Side-chain changes in a minibinder against a DUF305 domain-containing protein

The site on this DUF305 domain-containing protein from Pseudomonadota mixes charge with nonpolar surface. Acidic and basic side chains sit beside isoleucine, valine and methionine along a helix, which gives way to a proline-rich loop. A binder has to cover the nonpolar groups without stranding their charged neighbours away from water or a polar partner. All structures and binding outcomes here come from computation, not from experiment.

Target sequence: MPLRYTIVPAALLLSAAGPHAQPPGPFYSEMDTAMSRMMAQMHVEPTGDVDRDFVRMMVPHHQGAIEMAVAQLKYGKDPVLKRIAQEIIIEQREEIDVMKMAVGDPLPPSNPVPTQQRKSNP

Starting binder sequence: SNMDQVEENMKLTIELLSEDDQKIAAKVKDKLMKKVRKEHPKGDDTEETRKDLFKAFRKFNKAAKKLLRK

Co-folded model of the target and the binder:
């Protein structure tokens, strides 16, 4: 029984506790950063205007999801998940702009996701 | 400006695409943004400018998603 060879690649899978278990650094760092920024920015003081408060919370939520999707594109390998990440980025950028337009706010910068309006000089 | 921000978002979306699709999407971006800037040469933040700019952005995003799904 112990003399059966196993050249099958499945033998690679038996070493799940092996040295390859070290966590991927930059994907998890970028996910943590996106999560932390999103949660901090979603913590808004209510105005009592539900529509405005929805946008003030959902814009940073969408920006965080975009940052997480970017991390998937940078470090992921699965083509279906990469396409989903690309679509998340495109769709949630559009939704940010539509939400801002709906409440009459100016468009936000691409990165990061500030909600403050800045004065600009022509 | 809002036009500059939308165009920057389009550029970031182009980077998501394959090399061949980037060329297609860049031409779509240039055509759409040229039209908006021609129609709004002052580039001020008015309701009319926002409406046309969002329309261009939605058209671009639809084209980019179509390229991803092919």
């Amino acid at each position: 029984m112990p003399l059966r060879y196993t050249i099958v690649p499945a033998a690679l899978l038996l070493s799940a506790a092996g040295p390859h278990a070290q966590p991927p650094g930059p994907f998890y760092s970028e996910m943590d950063t996106a999560m932390s920024r999103m949660m901090a920015q979603m913590h808004v003081e209510p105005t009592g205007d539900v529509d405005r408060d929805f946008v003030r919370m959902m814009v940073p939520h969408h920006q965080g999801a975009i940052e997480m999707a970017v991390a998937q594109l940078k470090y992921g390998k699965d083509p279906v998940l990469k396409r989903i990440a690309q679509e998340i980025i495109i769709e949630q950028r559009e939704e940010i702009d539509v939400m801002k337009m709906a409440v009459g706010d100016p468009l936000p910068p691409s990165n990061p996701v500030p909600t403050q309006q800045r004065k600009s000089n022509p | 400006s809002n036009m500059d921000q939308v165009e920057e978002n389009m550029k970031l979306t182009i980077e998501l695409l394959s090399e061949d699709d980037q060329k297609i999407a860049a031409k779509v971006k240039d055509k759409l943004m040229k039209k908006v800037r021609k129609e709004h040469p002052k580039g001020d933040d008015t309701e009319e400018t926002r409406k046309d700019l969002f329309k261009a952005f939605r058209k671009f995003n639809k084209a980019a998603k179509k390229l991803l799904r092919k």

The 70-residue binder meets the site with helices 1 and 3, and every residue numbered above 70 belongs to the target. Each mutant is made from the current lead, initially the starting binder, and compared with it.

Mutant 1. L12K puts a lysine in helix 1, where Leu12 rests against target Arg93. Predicted binding is reduced, and leucine stays. The model finds no reliable placement for the mutant, but repulsion between lysine and the nearby arginine is a plausible cause.

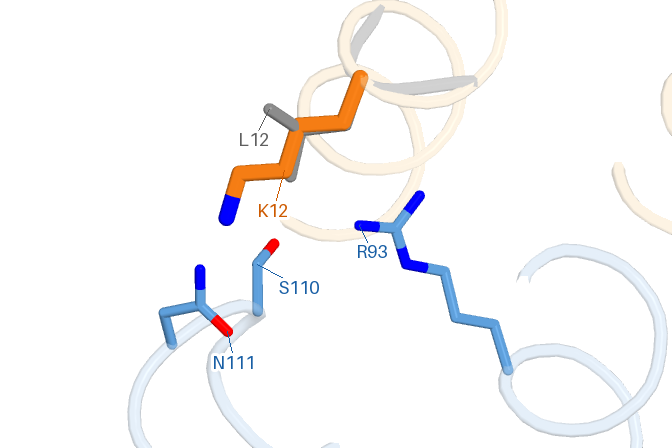
L12K laid onto the earlier pose, with the old side chain in gray, the new one in orange and target Arg93, Ser110 and Asn111 in blue. The close-ups each come from a single predicted structure, whose polar contacts are dashed; the text goes by what most predictions agree on, which may be fewer bonds.

Mutant 2. N61R lengthens a helix 3 residue that touches target Ile90. The change is predicted to strengthen binding, and the mutant becomes the current lead. In a shifted pose, Arg61 keeps Ile90, reaches Glu91 and forms a salt bridge with Glu94. Its positive charge probably suits this acidic patch.

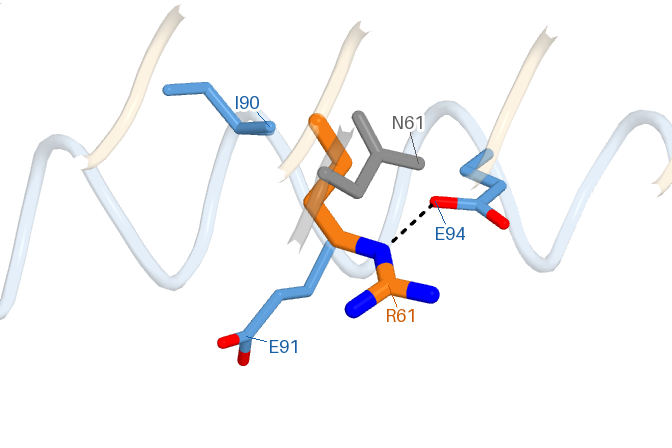
N61R beside target Ile90, Glu91 and Glu94.

Mutant 3. G43A+R50K+R58M alters a loop glycine with no steady target contact and two helix 3 arginines. Arg50 hydrogen-bonds to the backbone of target Met101, while Arg58 grazes Glu94. Predicted binding is greatly reduced, and the changes are dropped. No dependable pose emerges. Lysine may fail to reproduce the hydrogen bonding of Arg50, but the three effects cannot be separated.

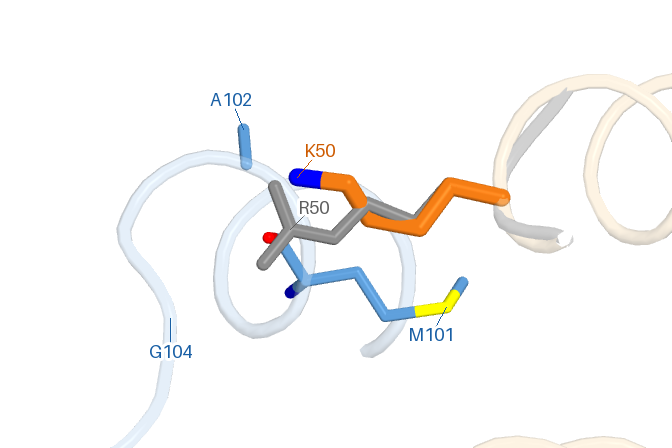
R50K laid onto the earlier pose, near target Met101, Ala102 and Gly104.

Mutant 4. F57L replaces a helix 3 ring that lies against target Glu94 and Asp97. By the model, this mutant is less likely to bind, so Phe57 stays. Its pose is uncertain. The smaller leucine may cover less of the target helix, at least with the neighbouring side chains of the current lead.

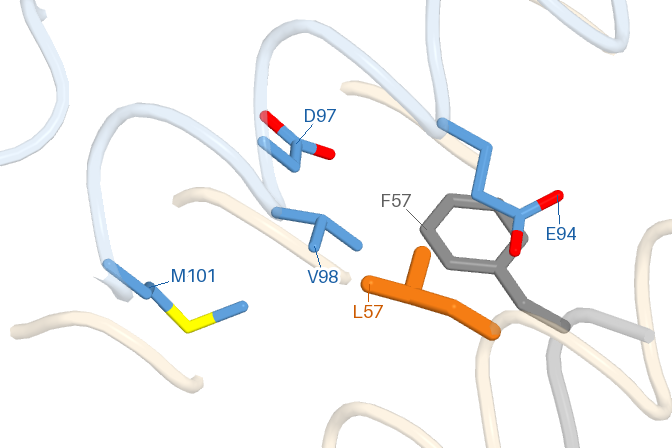
F57L with target Glu94, Asp97, Val98 and Met101.

Mutant 5. L16G+D45S+F54A shortens three side chains. Leu16 in helix 1 touches target Ile89 and hydrogen-bonds through its backbone to Gln86, Phe54 in helix 3 covers Val98 and Met101, and loop residue Asp45 has no steady partner. The combination is expected to reduce affinity and is not kept. The pose shifts, with Gly16 retaining only the backbone bond and Ala54 only Val98. Lost nonpolar packing probably outweighs the contacts gained elsewhere, and glycine may also loosen the helix.

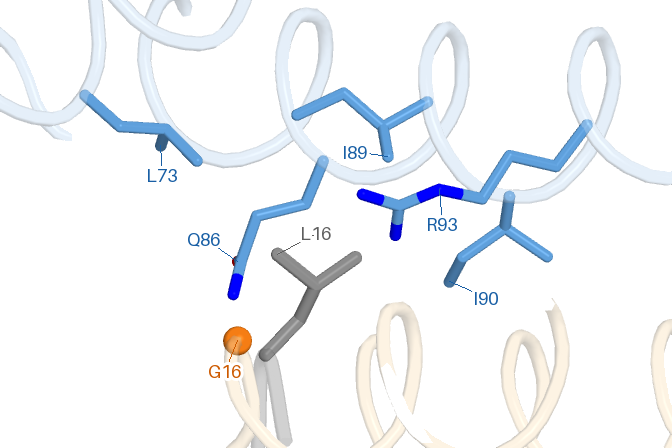
L16G among target Leu73, Gln86, Ile89 and Ile90.

Mutant 6. Q5H+F57Y+K65L involves both contact helices. Gln5 brushes target Asp97, Phe57 lies on Glu94 and Asp97, and Lys65 touches Glu87 and forms a salt bridge with Glu91. Predicted binding is improved, and all three changes enter the current lead. The binder shifts, and His5 and Tyr57 both hydrogen-bond to Asp97. His5 also meets Leu107 and bonds to the Pro108 backbone, while Leu65 spans Glu87, Ile90 and Glu91. These gains appear to outweigh the lost salt bridge, although no single change can take the credit.

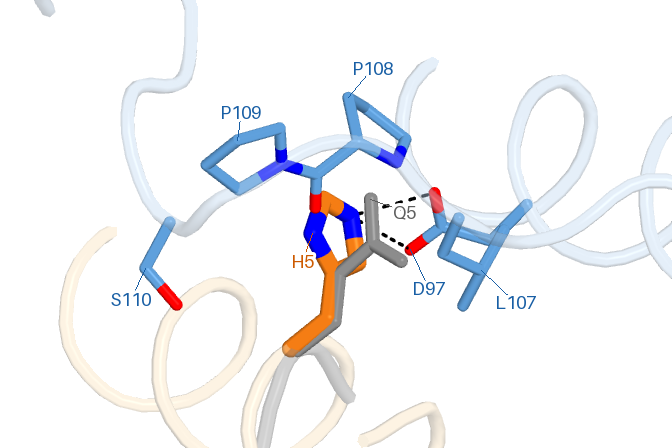
Q5H with the old binder laid onto the new pose, near target Asp97, Leu107 and Pro108.

Mutant 7. V6F+F54P+Y57Q replaces Val6, which skims target Asp97, Met101 and Leu107 from helix 1, along with Phe54 on Val98 and Met101 and Tyr57 on Glu94 and Asp97. The set is predicted to weaken binding sharply and is discarded. Phe6 settles against Met101 and Leu107, but Pro54 loses Val98 and Gln57 loses Asp97. Proline, which lacks a backbone amide hydrogen, may also disturb helix 3.

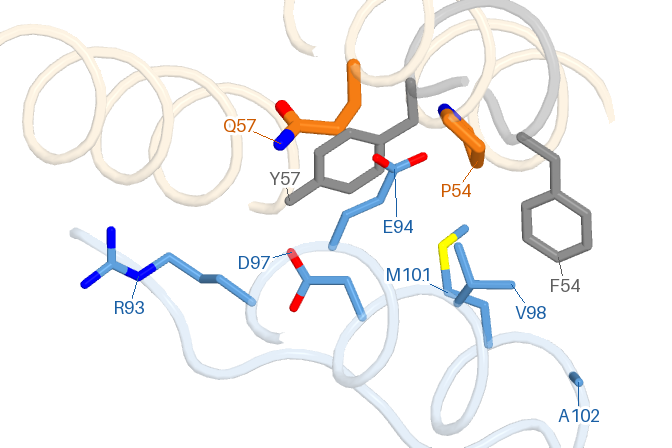
F54P+Y57Q opposite target Glu94, Asp97, Val98 and Met101.

Mutant 8. N2M+E15I+L65M changes two helix 1 residues and one in helix 3. Asn2 touches target Met101 and Leu107 and hydrogen-bonds to the Leu107 backbone, Glu15 has no steady contact, and Leu65 covers Glu87, Ile90 and Glu91. Predicted binding falls steeply, and the current lead stands. Met65 keeps the same partners and Ile15 gains none, whereas Met2 loses the hydrogen bond and makes only glancing contact. That loss is a plausible contributor, though it is not isolated.

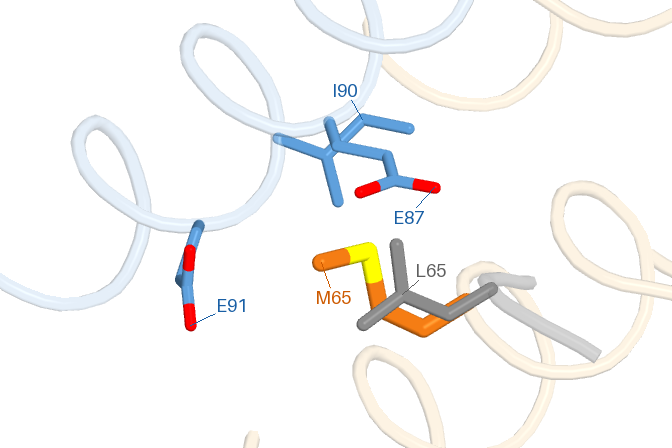
L65M against target Glu87, Ile90 and Glu91.

Mutant 9. L12E+R50I+Y57K alters the charge at three positions. Leu12 touches target Arg93, Arg50 bonds to the backbones of Met101 and Gly104, and Tyr57 lies on Glu94 and bonds to Asp97. The model rates the mutant far less likely to bind, and it is set aside. With no trustworthy pose, the cause is unclear. Isoleucine cannot make the side-chain hydrogen bonds of Arg50, and the new charges may be costly to bury even beside opposite ones.

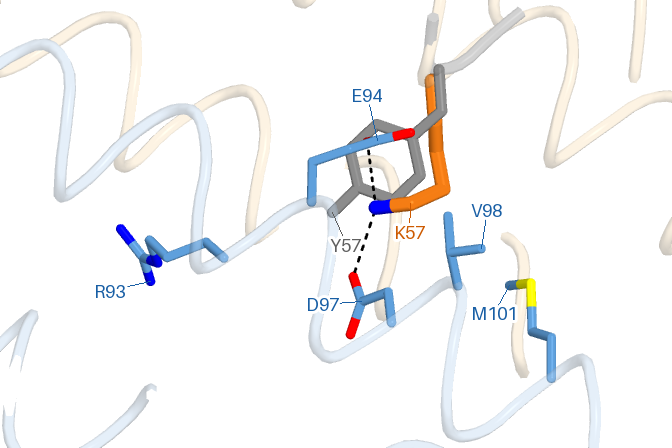
Y57K near target Arg93, Glu94 and Asp97.

Mutant 10. T13V exchanges a hydroxyl for a methyl group in helix 1, where Thr13 meets target Ile90. The change is expected to reduce affinity, so threonine is retained. Val13 still touches Ile90, and binder Asn9 and Leu68 even gain interactions. The contacts do not explain this result.

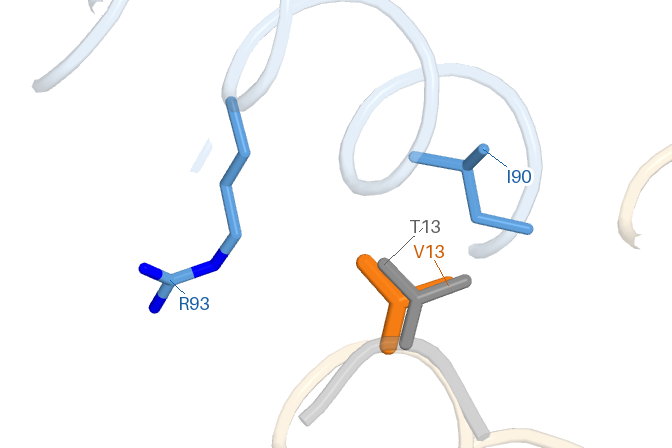
T13V beside target Ile90 and Arg93.

Mutant 11. F54I+Y57Q+L65K runs along helix 3, where Phe54 covers target Val98 and Met101, Tyr57 meets Glu94 and Asp97, and Leu65 spans Glu87, Ile90 and Glu91. Predicted binding is reduced, and none of the changes is kept. Ile54 holds both partners, Gln57 still bonds to Asp97, and Lys65 pairs with Glu91. Positions 57 and 65 both lose packing, however, which suggests that polar links alone do not replace it.

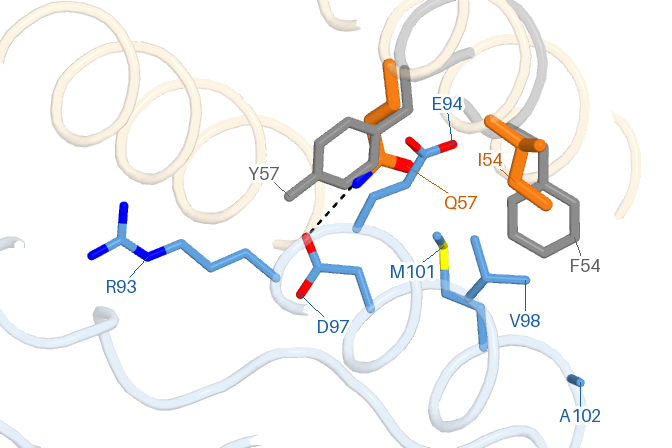
F54I+Y57Q with target Glu94, Asp97, Val98 and Met101.

Mutant 12. L16M+L65P replaces two leucines that share target Ile90. Leu16 also contacts Gln86 and Ile89, and Leu65 contacts Glu87 and Glu91. The pair is predicted to weaken binding greatly and is dropped. Met16 preserves the old contacts, but Pro65 has no steady hold on the target. Lost packing and a distorted helix 3 are the likelier causes, although neither change is tested alone.

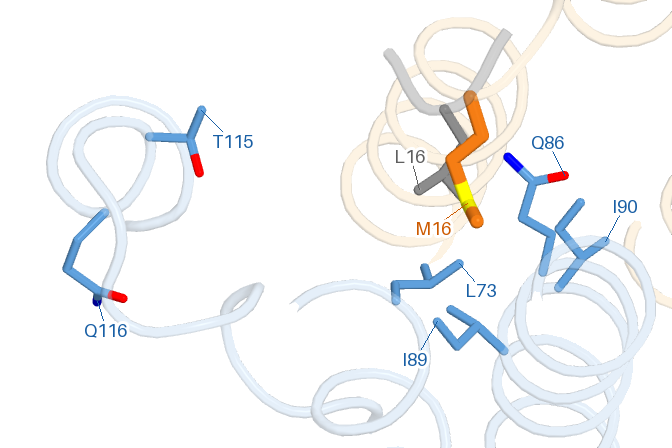
L16M among target Gln86, Ile89, Ile90 and Thr115.

Mutant 13. L12F+R61Q+L68V changes Leu12 on target Arg93, Arg61 in its salt bridge with Glu94, and Leu68, which meets Gln86 and Ile90 from the end of helix 3. Expected affinity is much reduced, leaving the current lead in place. Phe12 extends to the target loop from Ser110 to Pro112, Gln61 makes a neutral hydrogen bond to Glu94, and Val68 trades Ile90 for Arg83. The added contacts bring no net gain, and the responsible change remains unclear.

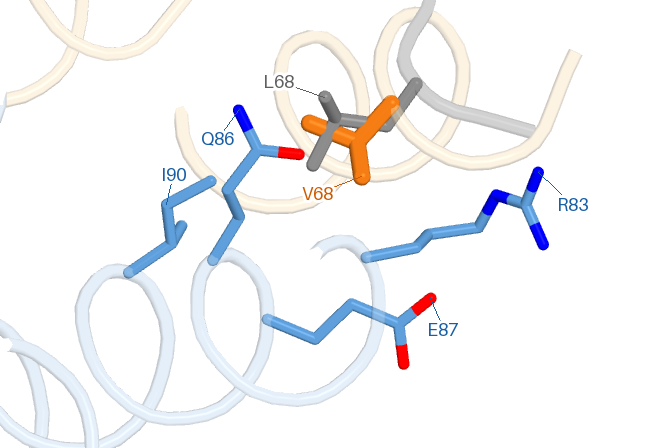
L68V near target Arg83, Gln86, Glu87 and Ile90.

Mutant 14. F54V+R61N shortens Phe54, which covers target Val98 and Met101, and Arg61, which touches Glu91 and pairs with Glu94. By the model, the mutant is more likely to bind, and it becomes the current lead. Val54 keeps Val98, while the restored Asn61 touches Ile90 and hydrogen-bonds to Glu94. Binder Arg58 now supplies the salt bridge to Glu94, which may explain why the arginine favored in mutant 2 is dispensable here.

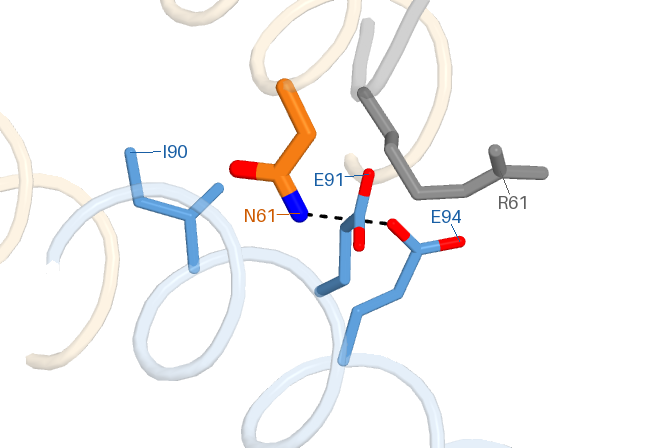
R61N facing target Ile90, Glu91 and Glu94.

Mutant 15. H5Q+A26K+Y57L replaces His5, which bonds to target Asp97 and the Pro108 backbone, and Tyr57, which rests on Glu94 and Asp97. Ala26 in helix 2 has no steady target contact. The set is expected to enhance affinity and is carried forward. Gln5 lies against Leu107 and Pro108, Leu57 keeps both acidic neighbours, and Lys26 stays off the interface. Binder Asn9 gains a hydrogen bond to the Arg93 backbone, and Leu12 reaches Ser110. The contrast with mutant 4 suggests that the value of Leu57 depends on the residues around it.

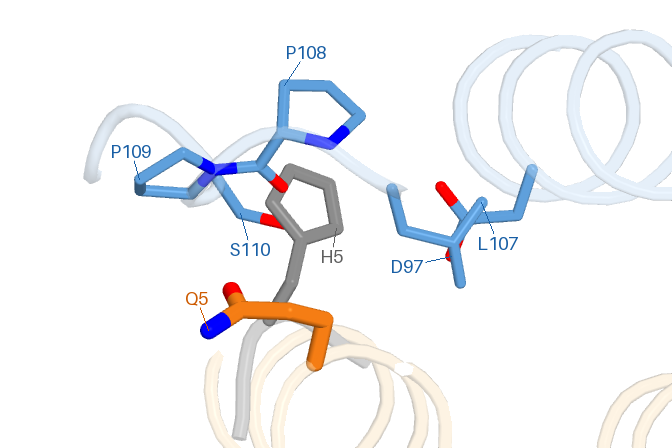
H5Q beside target Asp97, Leu107 and Pro108.

Mutant 16. L53I+L57K alters two helix 3 leucines, Leu53 on target Met101 and Leu57 on Glu94 and Asp97. Predicted binding is severely reduced, and both leucines stay. The model cannot place the mutant reliably. As in mutant 9, lysine at 57 may be hard to bury despite the nearby acids, though both cases include other changes.

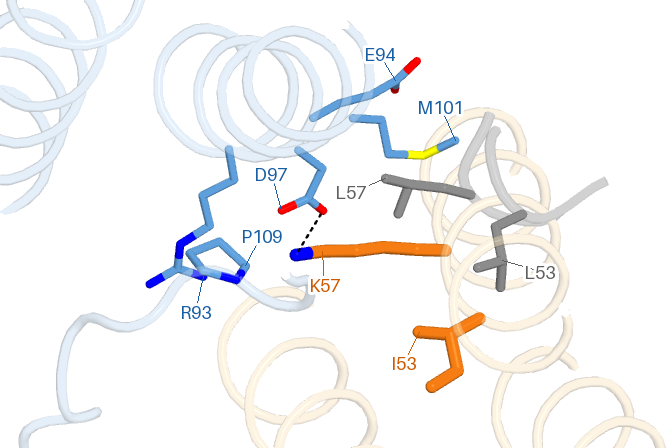
L53I+L57K near target Glu94, Asp97 and Met101.

Mutant 17. R50Q substitutes a shorter, neutral side chain for Arg50, which hydrogen-bonds to the backbones of target Met101 and Gly104. This single change is predicted to weaken binding greatly and is not adopted. Gln50 still touches Met101 but makes neither bond, and binder Leu12, Leu16 and Arg58 also lose packing. Arginine probably has the reach and charge to engage the carbonyls exposed where the target helix ends.

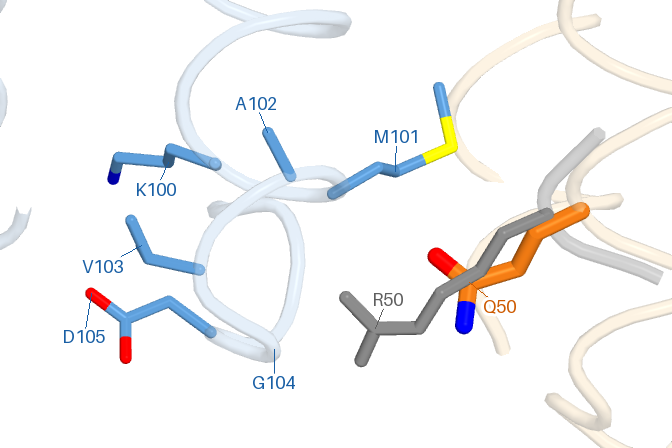
R50Q with target Met101, Gly104 and Asp105.

The best design overall is mutant 15, whose predicted binding is greatly improved over the start and whose interface is modelled with confidence. Positions 5 and 61 return to their starting residues, leaving A26K+F54V+F57L+K65L as the net difference.

Final binder sequence: SNMDQVEENMKLTIELLSEDDQKIAKKVKDKLMKKVRKEHPKGDDTEETRKDLVKALRKFNKAALKLLRK

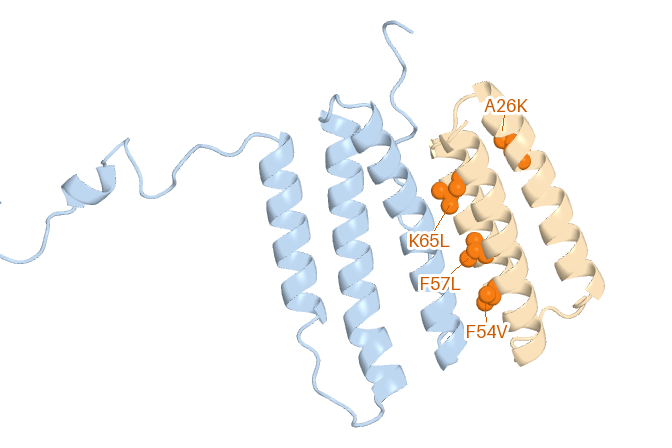
The final complex, with the target in pale blue, the binder in pale orange and the side chains that differ from the start as orange spheres.

The predictions favor a binder that lays nonpolar side chains along the target helix, even across its acidic residues. On binder helix 3, Leu53 and Val54 cover the patch formed by target Val98 and Met101, Leu57 lies on Glu94 and Asp97, and Leu65 spans Glu87, Ile90 and Glu91. Position 57 accepts an aromatic ring or leucine, apparently depending on its neighbours. On helix 1, the favored residues are leucine at 12 against Arg93, threonine at 13 against Ile90, and leucine at 16 against Ile89 and Ile90.

Polar side chains are favored where they have specific partners. The clearest is arginine at 50, bonded to the target backbone at Met101 and Gly104. Asn2 and Asn9 also engage the target backbone, an arginine at 58 or 61 pairs with Glu94, and Arg69 pairs with Glu87 and Glu91.

Single changes argue against lysine at 12, valine at 13 and glutamine at 50. Combined changes argue, less directly, against proline or glycine in the contact helices and lysine at 57. Although the site is rich in acids, the predictions favor close packing and well-placed hydrogen bonds over simply adding positive charge.